The target was a cystatin domain-containing protein from Durocryptodira.

Target sequence: MSSMGGWSETLDATRKVQVIADEVKPQLEEKDKKPYPVFVAIKYRSQMVAGTNYLIKVSVSNSNDECVHLKVFQSLPHEKKGPSLTSYETGKTKNDPLEPF

Starting antibody Fv, with its heavy chain (HC) and light chain (LC) each numbered sequentially: VH: EVQLLESGGGVVQPGGSLRLSCAASGFTLSSHSMNWVRQAPGRGLEWVSAIMRVAGFTYYADSVKGRFTISRDNSKNTLYLQMNSLRAEDTAVYYCAKVANRGGNPALDTKLDYWGQGTLVTVSS VL: DIVMTQSPLSLPVTPGEPASISCRSSQSLELDDEYNLLDWYLQKPGQSPQLLIYLASNRASGVPDRFSGSGSGTDFTLKISRVEAEDVGVYYCMQSESFKRTFGQGTRLEIK

Predicted starting complex, target first:
């Protein structure tokens, strides 16, 4: 499936994507002023730039489908920088589409 | 000593249902992600389903999604696979397999370090 | 899904000689530029599968050092430096980069 604006199609999260989510989790918790004890990546999209932008759908509940959407920038590996949380949306569900923002 | 014992296999007609059990001993089942893997007679291994230790999230192969449900009962230390709408293609030995718990980095909870002996499911008319 | 392709699918070997099995994935299995999420399993005749190698190159407990795993990214190799009769069986690679694990087709190792 062709990507919109250079974004990939929505794909199932992988362990690599979960690691990225976990690395930006503290940034989310600081900005949102809320702990996220449940934080499971379920879907993602990627966009190749000088590095990679990710959109990640993260489930934040054990028993319902409450999700957050994360926009994350990962610089090139040799730049020795961890991923950065660019922006986020709360109050999403598992069925909300993962749209660029 | 870690042991996994599958049961509940048998002969069933197409469209029927079976529930497989995997009794675990020597470890706490809820502390580990668990998997079902099947093998049709004379064929290779096919991953079927997983239930994660974190949040209890479940995953399914496309071939069984919507028909099979993985679950566990922590009080009985037992993993289940509910199989509905069975098809001839589901005929296989079904194994349960334990994921090693790496403790410090859940992203590395990957290897299937212990497997049961398997239980045979035969779907035929 | 991540497709795992093994070659050869059948591998007859004379005892005492080396064996090599290739596994290729449709996507990179690297995690953090440090780990490759690729395991090898052996299923001996009449037995359940058993873990042989994990994270591409680590031998599981009790596995003889004649077994070694290597590779990164999308290309992986299992080597047996000197095949013994007890090594007969089907070898499977498996990726776990996806939470939906997938196996290769299997390589049947036989004594010729």
């Amino acid at each position: 499936m062709s990507s919109m604006g250079g974004w990939s199609e929505t794909l199932d999260a992988t362990r690599k994507v979960q690691v990225i989510a976990d690395e930006v989790k503290p940034q989310l918790e600081e900005k949102d002023k809320k702990p996220y004890p449940v934080f499971v990546a379920i879907k993602y999209r990627s966009q190749m730039v000088a590095g990679t932008n990710y959109l990640i759908k993260v489930s934040v509940s054990n028993s319902n489908d409450e999700c957050v959407h994360l926009k994350v920038f990962q610089s090139l590996p040799h730049e020795k920088k961890g991923p950065s949380l660019t922006s986020y949306e709360t109050g999403k569900t598992k069925n909300d589409p993962l749209e660029p923002f | 000593e870690v042991q996994l014992l599958e049961s509940g296999g048998g002969v069933v007609q197409p469209g029927g249902s079976l529930r497989l059990s995997c009794a675990a001993s020597g470890f706490t089942l809820s502390s580990h992600s668990m998997n079902w893997v099947r093998q049709a007679p004379g064929r290779g291994l096919e991953w079927v389903s997983a239930i994660m230790r974190v949040a209890g999230f479940t995953y399914y192969a496309d071939s069984v999604k919507g028909r099979f449900t993985i679950s566990r009962d922590n009080s009985k230390n037992t993993l289940y696979l509910q199989m509905n709408s069975l098809r001839a293609e589901d005929t296989a030995v079904y194994y349960c397999a334990k994921v090693a718990n790496r403790g410090g980095n859940p992203a590395l909870d990957t290897k299937l370090d212990y497997w049961g002996q398997g239980t045979l499911v035969t779907v035929s008319s | 899904d991540i497709v795992m392709t093994q070659s050869p699918l059948s591998l007859p070997v004379t005892p005492g000689e080396p064996a090599s099995i290739s596994c290729r994935s449709s996507q990179s299995l690297e995690l953090d530029d440090e780990y490759n999420l690729l395991d090898w399993y052996l299923q001996k005749p009449g037995q359940s599968p058993q873990l042989l190698i994990y994270l591409a190159s680590n031998r599981a407990s009790g596995v003889p050092d004649r077994f070694s795993g290597s590779g990164s990214g999308t290309d992986f190799t299992l080597k047996i430096s000197r095949v013994e009769a007890e090594d007969v069986g089907v070898y499977y690679c498996m990726q776990s980069e996806s939470f939906k694990r997938t196996f290769g087709q299997g390589t049947r190792l036989e004594i010729k």

All structures and effects described here were predicted by computation and assessed at the binding interface, not measured.

The first variant, HC A107G, was predicted to impair binding. The alanine, in CDR-H3, had only grazed target R15 and V19, yet with glycine the antibody could not be placed reliably on the target. Glycine removes a methyl group and frees the backbone, so the alanine may have mattered more for the shape of the loop than for its contacts.

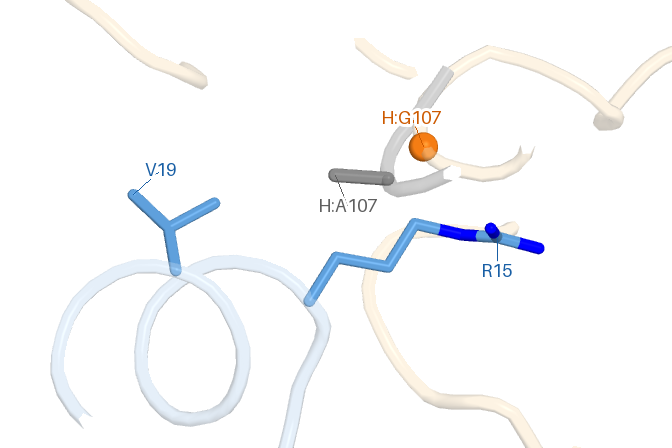
HC A107G beside target R15 and V19, with the old side chain in gray, the new one in orange and target residues in blue. In every panel, a dashed line is a polar contact in that particular model; some don't hold up in repeat predictions, and the text doesn't count them.

With HC Y59H, in CDR-H2, predicted binding was essentially unchanged. The tyrosine had brushed target V40, and the smaller, more polar histidine made no consistent contact. Such a marginal interaction apparently cost little to lose, and the starting sequence remained the working design.

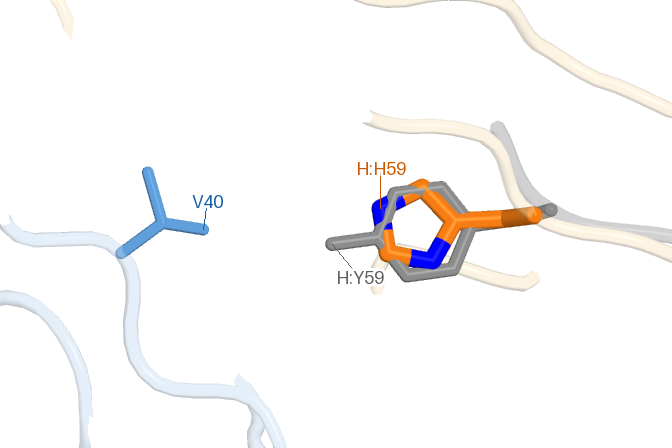
HC Y59H shown with target V40.

LC S98N, in CDR-L3, was computed to be unfavorable. The serine had no stable contact with the target, and the asparagine variant gave no dependable binding arrangement, so direct contacts did not explain the result. Its neighbors LC S96, E97 and F99 all engaged target R15, and a change in their midst may have disturbed the loop that presented them.

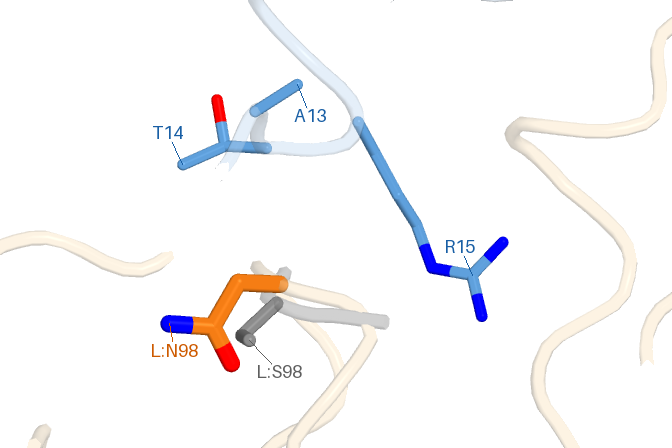
LC S98N near target A13, T14 and R15.

HC A107P was predicted to diminish binding. In place of the alanine's faint contacts with target R15 and V19, the model offered only an uncertain placement of the antibody. Proline restricts the backbone where glycine loosens it, and the setback with both suggested that CDR-H3 preferred a conformation suited to alanine.

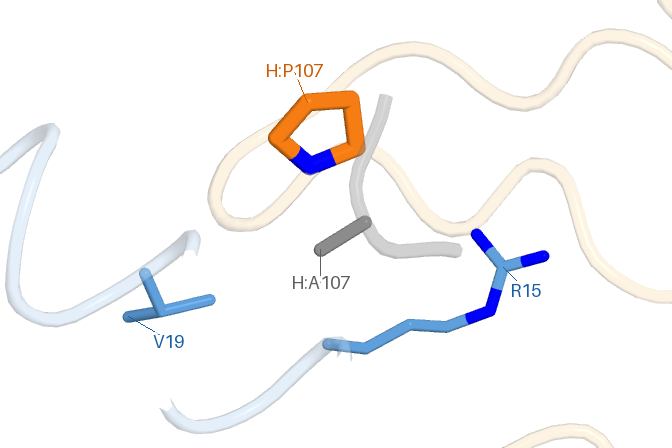
HC A107P laid onto the earlier design's pose, with target R15 and V19.

Predicted binding was reduced by HC F57E, in CDR-H2. The phenylalanine had rested against target V40, I42 and S59, a largely nonpolar patch, whereas the glutamate variant had no well-defined position on the target. A carboxylate is costly to strip of water and was probably a poor substitute for an aromatic ring on that surface.

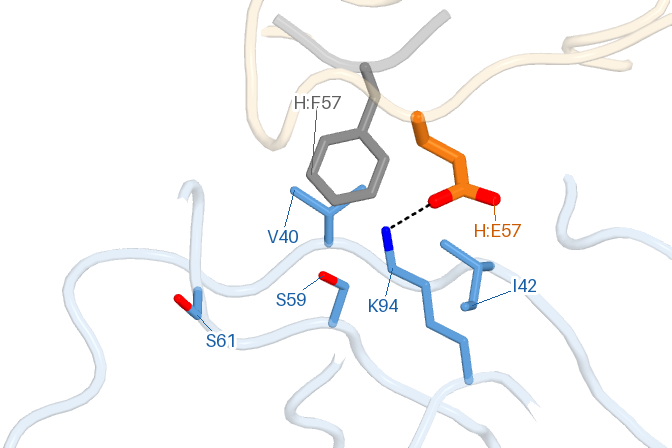
HC F57E among target V40, I42, S59, S61 and K94.

LC L31D, in CDR-L1, was predicted to be damaging. The leucine had lain against target K16 and V19, and no reliable complex emerged with aspartate. An acid beside a lysine can look attractive, but lysine also has a long hydrocarbon stem. Together with the valine, that stem probably offered a surface better matched to leucine.

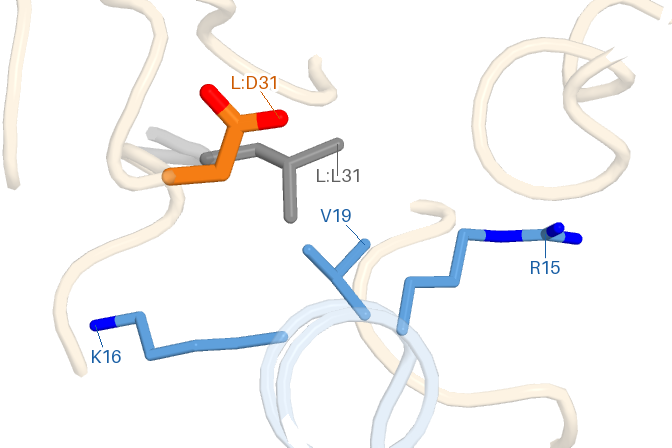
LC L31D laid onto the earlier design's pose, with target R15, K16 and V19.

HC F57Y was computed to be unfavorable. Although tyrosine adds only a hydroxyl, the ring's packing against target V40, I42 and S59 gave way to an uncertain binding arrangement. The patch may have lacked either room for that hydroxyl or a well-placed hydrogen-bond partner.

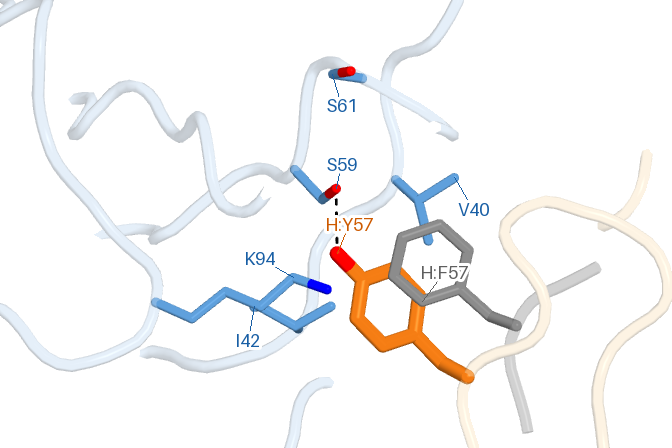
HC F57Y with target V40, I42, S59, S61 and K94.

HC T110K, in CDR-H3, was predicted to impair binding. The threonine had packed against target R15, and the lysine variant could not be positioned with confidence. A long, positively charged side chain next to an arginine could plausibly bring both crowding and repulsion. The working design was still the starting sequence.

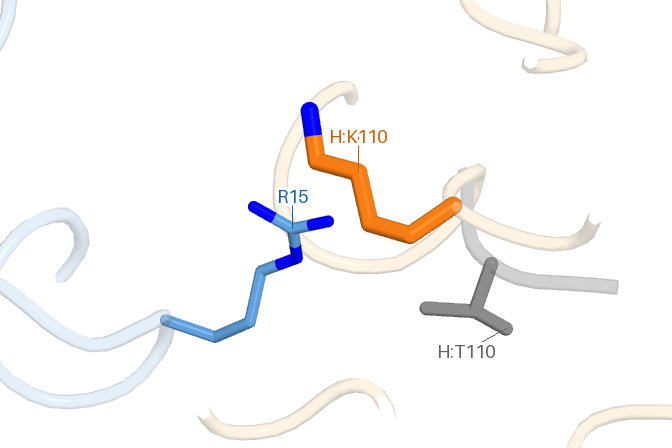
HC T110K next to target R15.

LC F99Y, in CDR-L3, was predicted to be tolerated, with no clear gain or loss. The phenylalanine had covered target A13, T14 and R15, while the tyrosine kept only the R15 contact. Elsewhere, LC S28 gained a backbone hydrogen bond to target K16, which may have offset the lost packing. The edit was not carried forward.

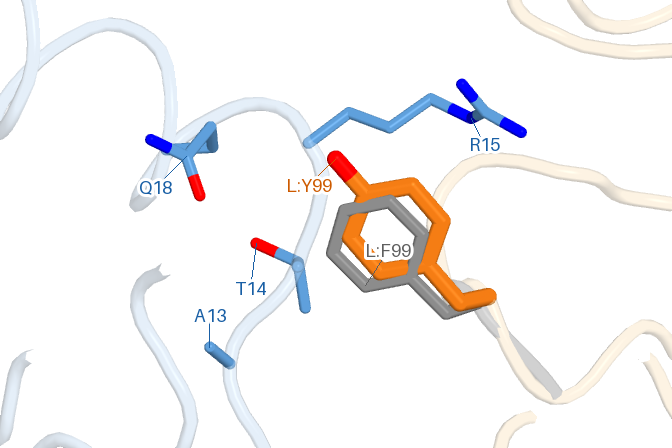
LC F99Y alongside target A13, T14, R15 and Q18.

LC E97M, also in CDR-L3, was predicted to improve binding. The glutamate had packed against target T14 and formed hydrogen bonds to it and to the backbone of target K16. Methionine gave up those bonds but packed against both residues, and the backbone-to-backbone hydrogen bond with target R15 survived. A flexible, nonpolar side chain probably suited the threonine methyl and lysine stem without the cost of partly burying a charge. This variant became the working design.

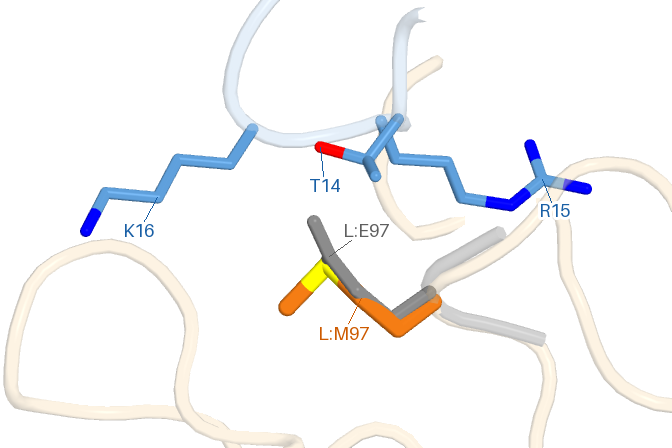
LC E97M with target T14, R15 and K16.

HC R102Y, in CDR-H3, was computed to be favorable. Neither the arginine nor the tyrosine touched the target consistently, so the contacts left the gain unexplained. An effect on loop shape was one possibility, and less positive charge on a binder facing target R15 and K16 was another. The edit joined LC E97M in the working design.

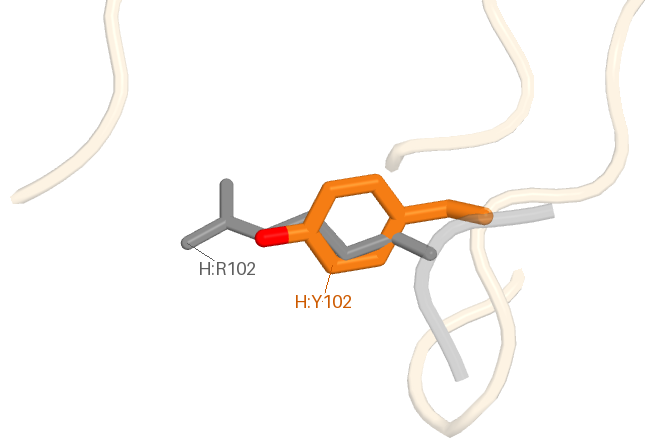
HC R102Y, with no target residue close enough to be drawn.

Predicted binding was sharply reduced by LC M97T. Threonine preserved the main-chain hydrogen bond with target R15 but lost the methionine's packing against target T14 and K16. Across the interface, HC F57 also lost a contact it had by then acquired with target N62. The short, branched side chain apparently lacked the reach of methionine or glutamate, and methionine was retained.

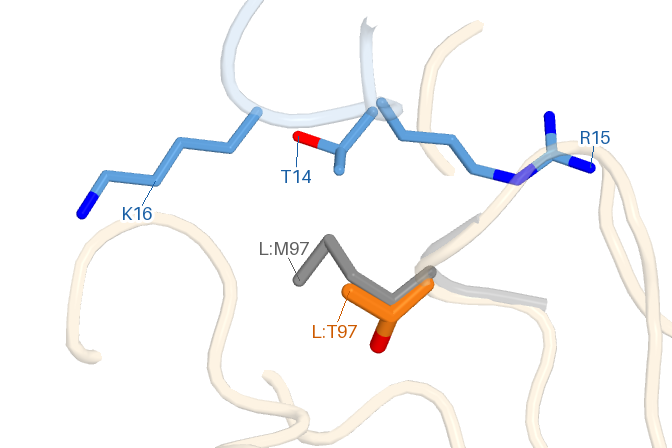
LC M97T beside target T14, R15 and K16.

HC A107P, tried again on the updated working design, was predicted to be highly damaging. The alanine's light touch on target R15 and V19 disappeared, and HC F57 lost its packing against target N62. HC D109 regained a backbone hydrogen bond to target R15 that had been present at the start, but this did not compensate. These changes away from the edit suggested that proline altered the loop and, with it, how the antibody sat.

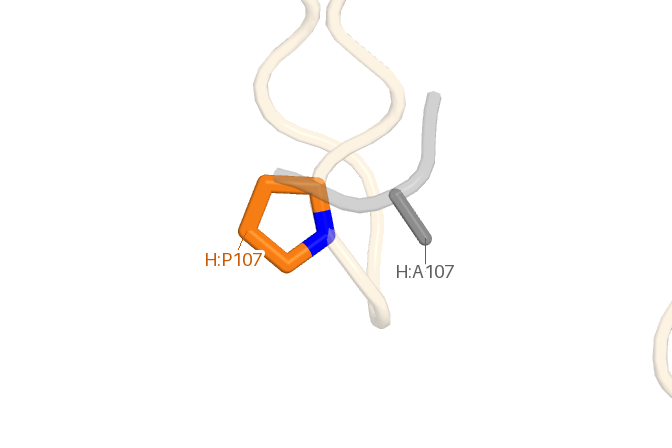
HC A107P with the old binder laid onto the new pose and no target residue near enough to be drawn.

LC L37W, in CDR-L1, was predicted to diminish binding greatly. The leucine had been one of the side chains packed around target R15, and with tryptophan the model found no trustworthy arrangement. Tryptophan can stack well on arginine, but its large, rigid ring probably did not fit the space that leucine had filled.

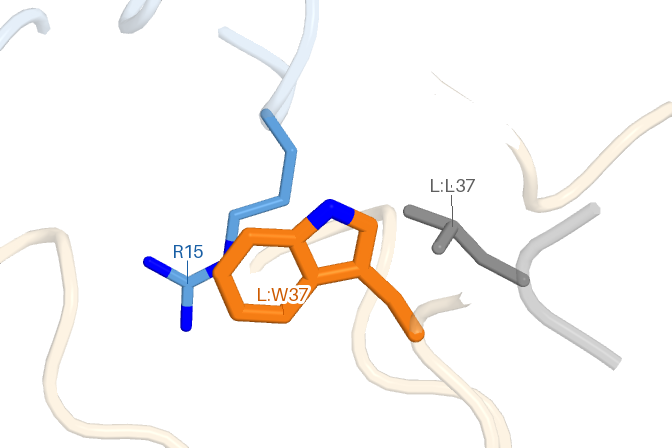
LC L37W shown with target R15.

HC A55V, in CDR-H2, left predicted binding about the same. The alanine had only skimmed target N62, whereas the valine packed against target V38 and N62 and made a backbone hydrogen bond to the latter. LC F99 also picked up a contact with target Q18. The added contacts brought no clear benefit, for reasons the structure did not reveal, and the working design kept its alanine.

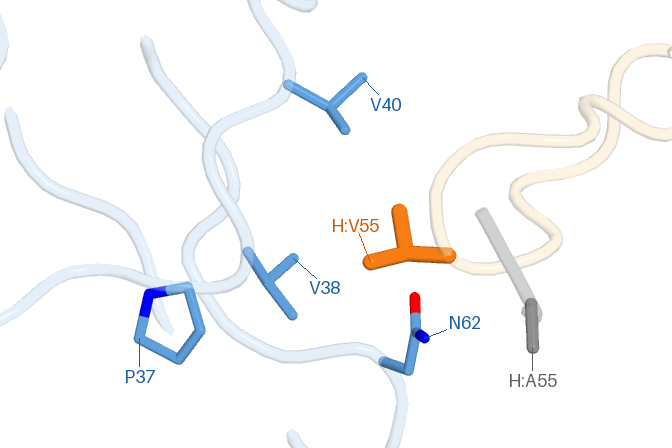
HC A55V with the old binder laid onto the new pose, near target P37, V38, V40 and N62.

HC F57Y, repeated on the updated working design, was computed to be strongly unfavorable. Here the phenylalanine had lain across target V38, V40, S59 and N62. Tyrosine kept target V40 and reached I42, but lost V38, S59 and N62. The hydroxyl seemed to displace the ring from its preferred seat, in keeping with the earlier results for more polar residues at this position.

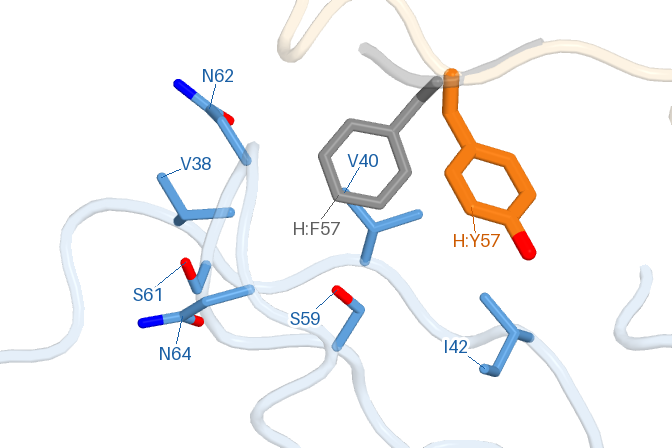
HC F57Y among target V38, V40, I42, S59, S61, N62 and N64.

LC D32S, in CDR-L1, was predicted to boost binding. The aspartate had made only glancing contact with target V19, and the serine had no persistent contact, so new packing did not account for the gain. In the starting complex, however, the aspartate had sat near the similarly charged target E23. A neutral serine may have eased that repulsion, although the pairing was not evident just before this edit. The serine was taken into the working design.

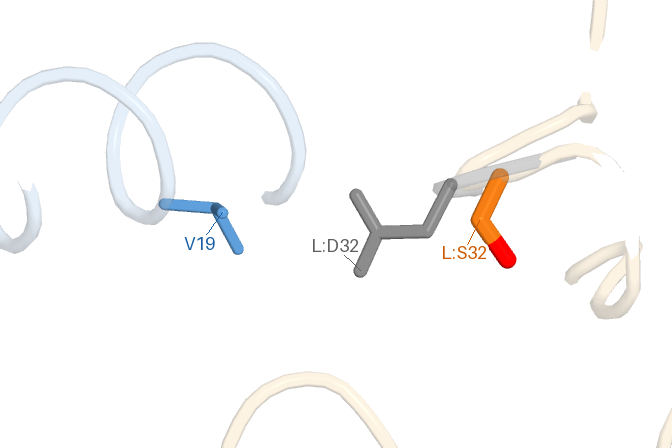
LC D32S near target V19.

The best design overall carried LC E97M + HC R102Y + LC D32S, and its predicted binding was greatly improved over the start, with a confidently modelled interface.

Final design: VH: EVQLLESGGGVVQPGGSLRLSCAASGFTLSSHSMNWVRQAPGRGLEWVSAIMRVAGFTYYADSVKGRFTISRDNSKNTLYLQMNSLRAEDTAVYYCAKVANYGGNPALDTKLDYWGQGTLVTVSS VL: DIVMTQSPLSLPVTPGEPASISCRSSQSLELSDEYNLLDWYLQKPGQSPQLLIYLASNRASGVPDRFSGSGSGTDFTLKISRVEAEDVGVYYCMQSMSFKRTFGQGTRLEIK

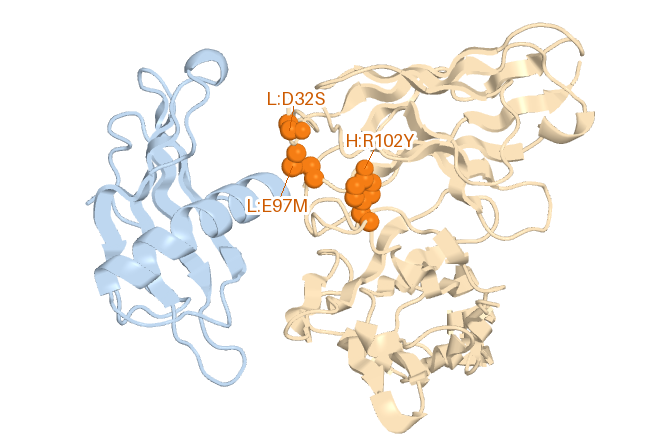
The whole final complex, with the target in pale blue, the binder in pale orange and the side chains changed by LC E97M + HC R102Y + LC D32S as orange spheres.

Taken together, the predictions favored a binder that gripped the target from A13 to K16, centered on R15. HC T110 and LC L31, L37 and F99 packed around that arginine, while the backbones of LC S96 and M97 formed hydrogen bonds with it. Uncharged side chains of the appropriate size served best: leucine at LC 31 and 37, threonine at HC 110, phenylalanine or tyrosine at LC 99, and a long, nonpolar methionine at LC 97 to cover target T14 and K16. LC R101 remained close to the like charge of target R15, but no variant tested whether that mattered. At a second patch, formed by target V38, V40, S59 and N62, the preference was for an unsubstituted phenylalanine ring at HC 57. Away from the main contacts, neutral tyrosine at HC 102 and serine at LC 32 were favored over the original charged residues, for less certain reasons.

The predictions argued against a hydroxyl or an acid at HC 57, an acid at LC 31, lysine at HC 110, a bulky ring at LC 37 and a short, branched side chain at LC 97. They also favored keeping HC A107 and LC S98, which had little direct contact with the target but may have helped hold the binding loops in shape.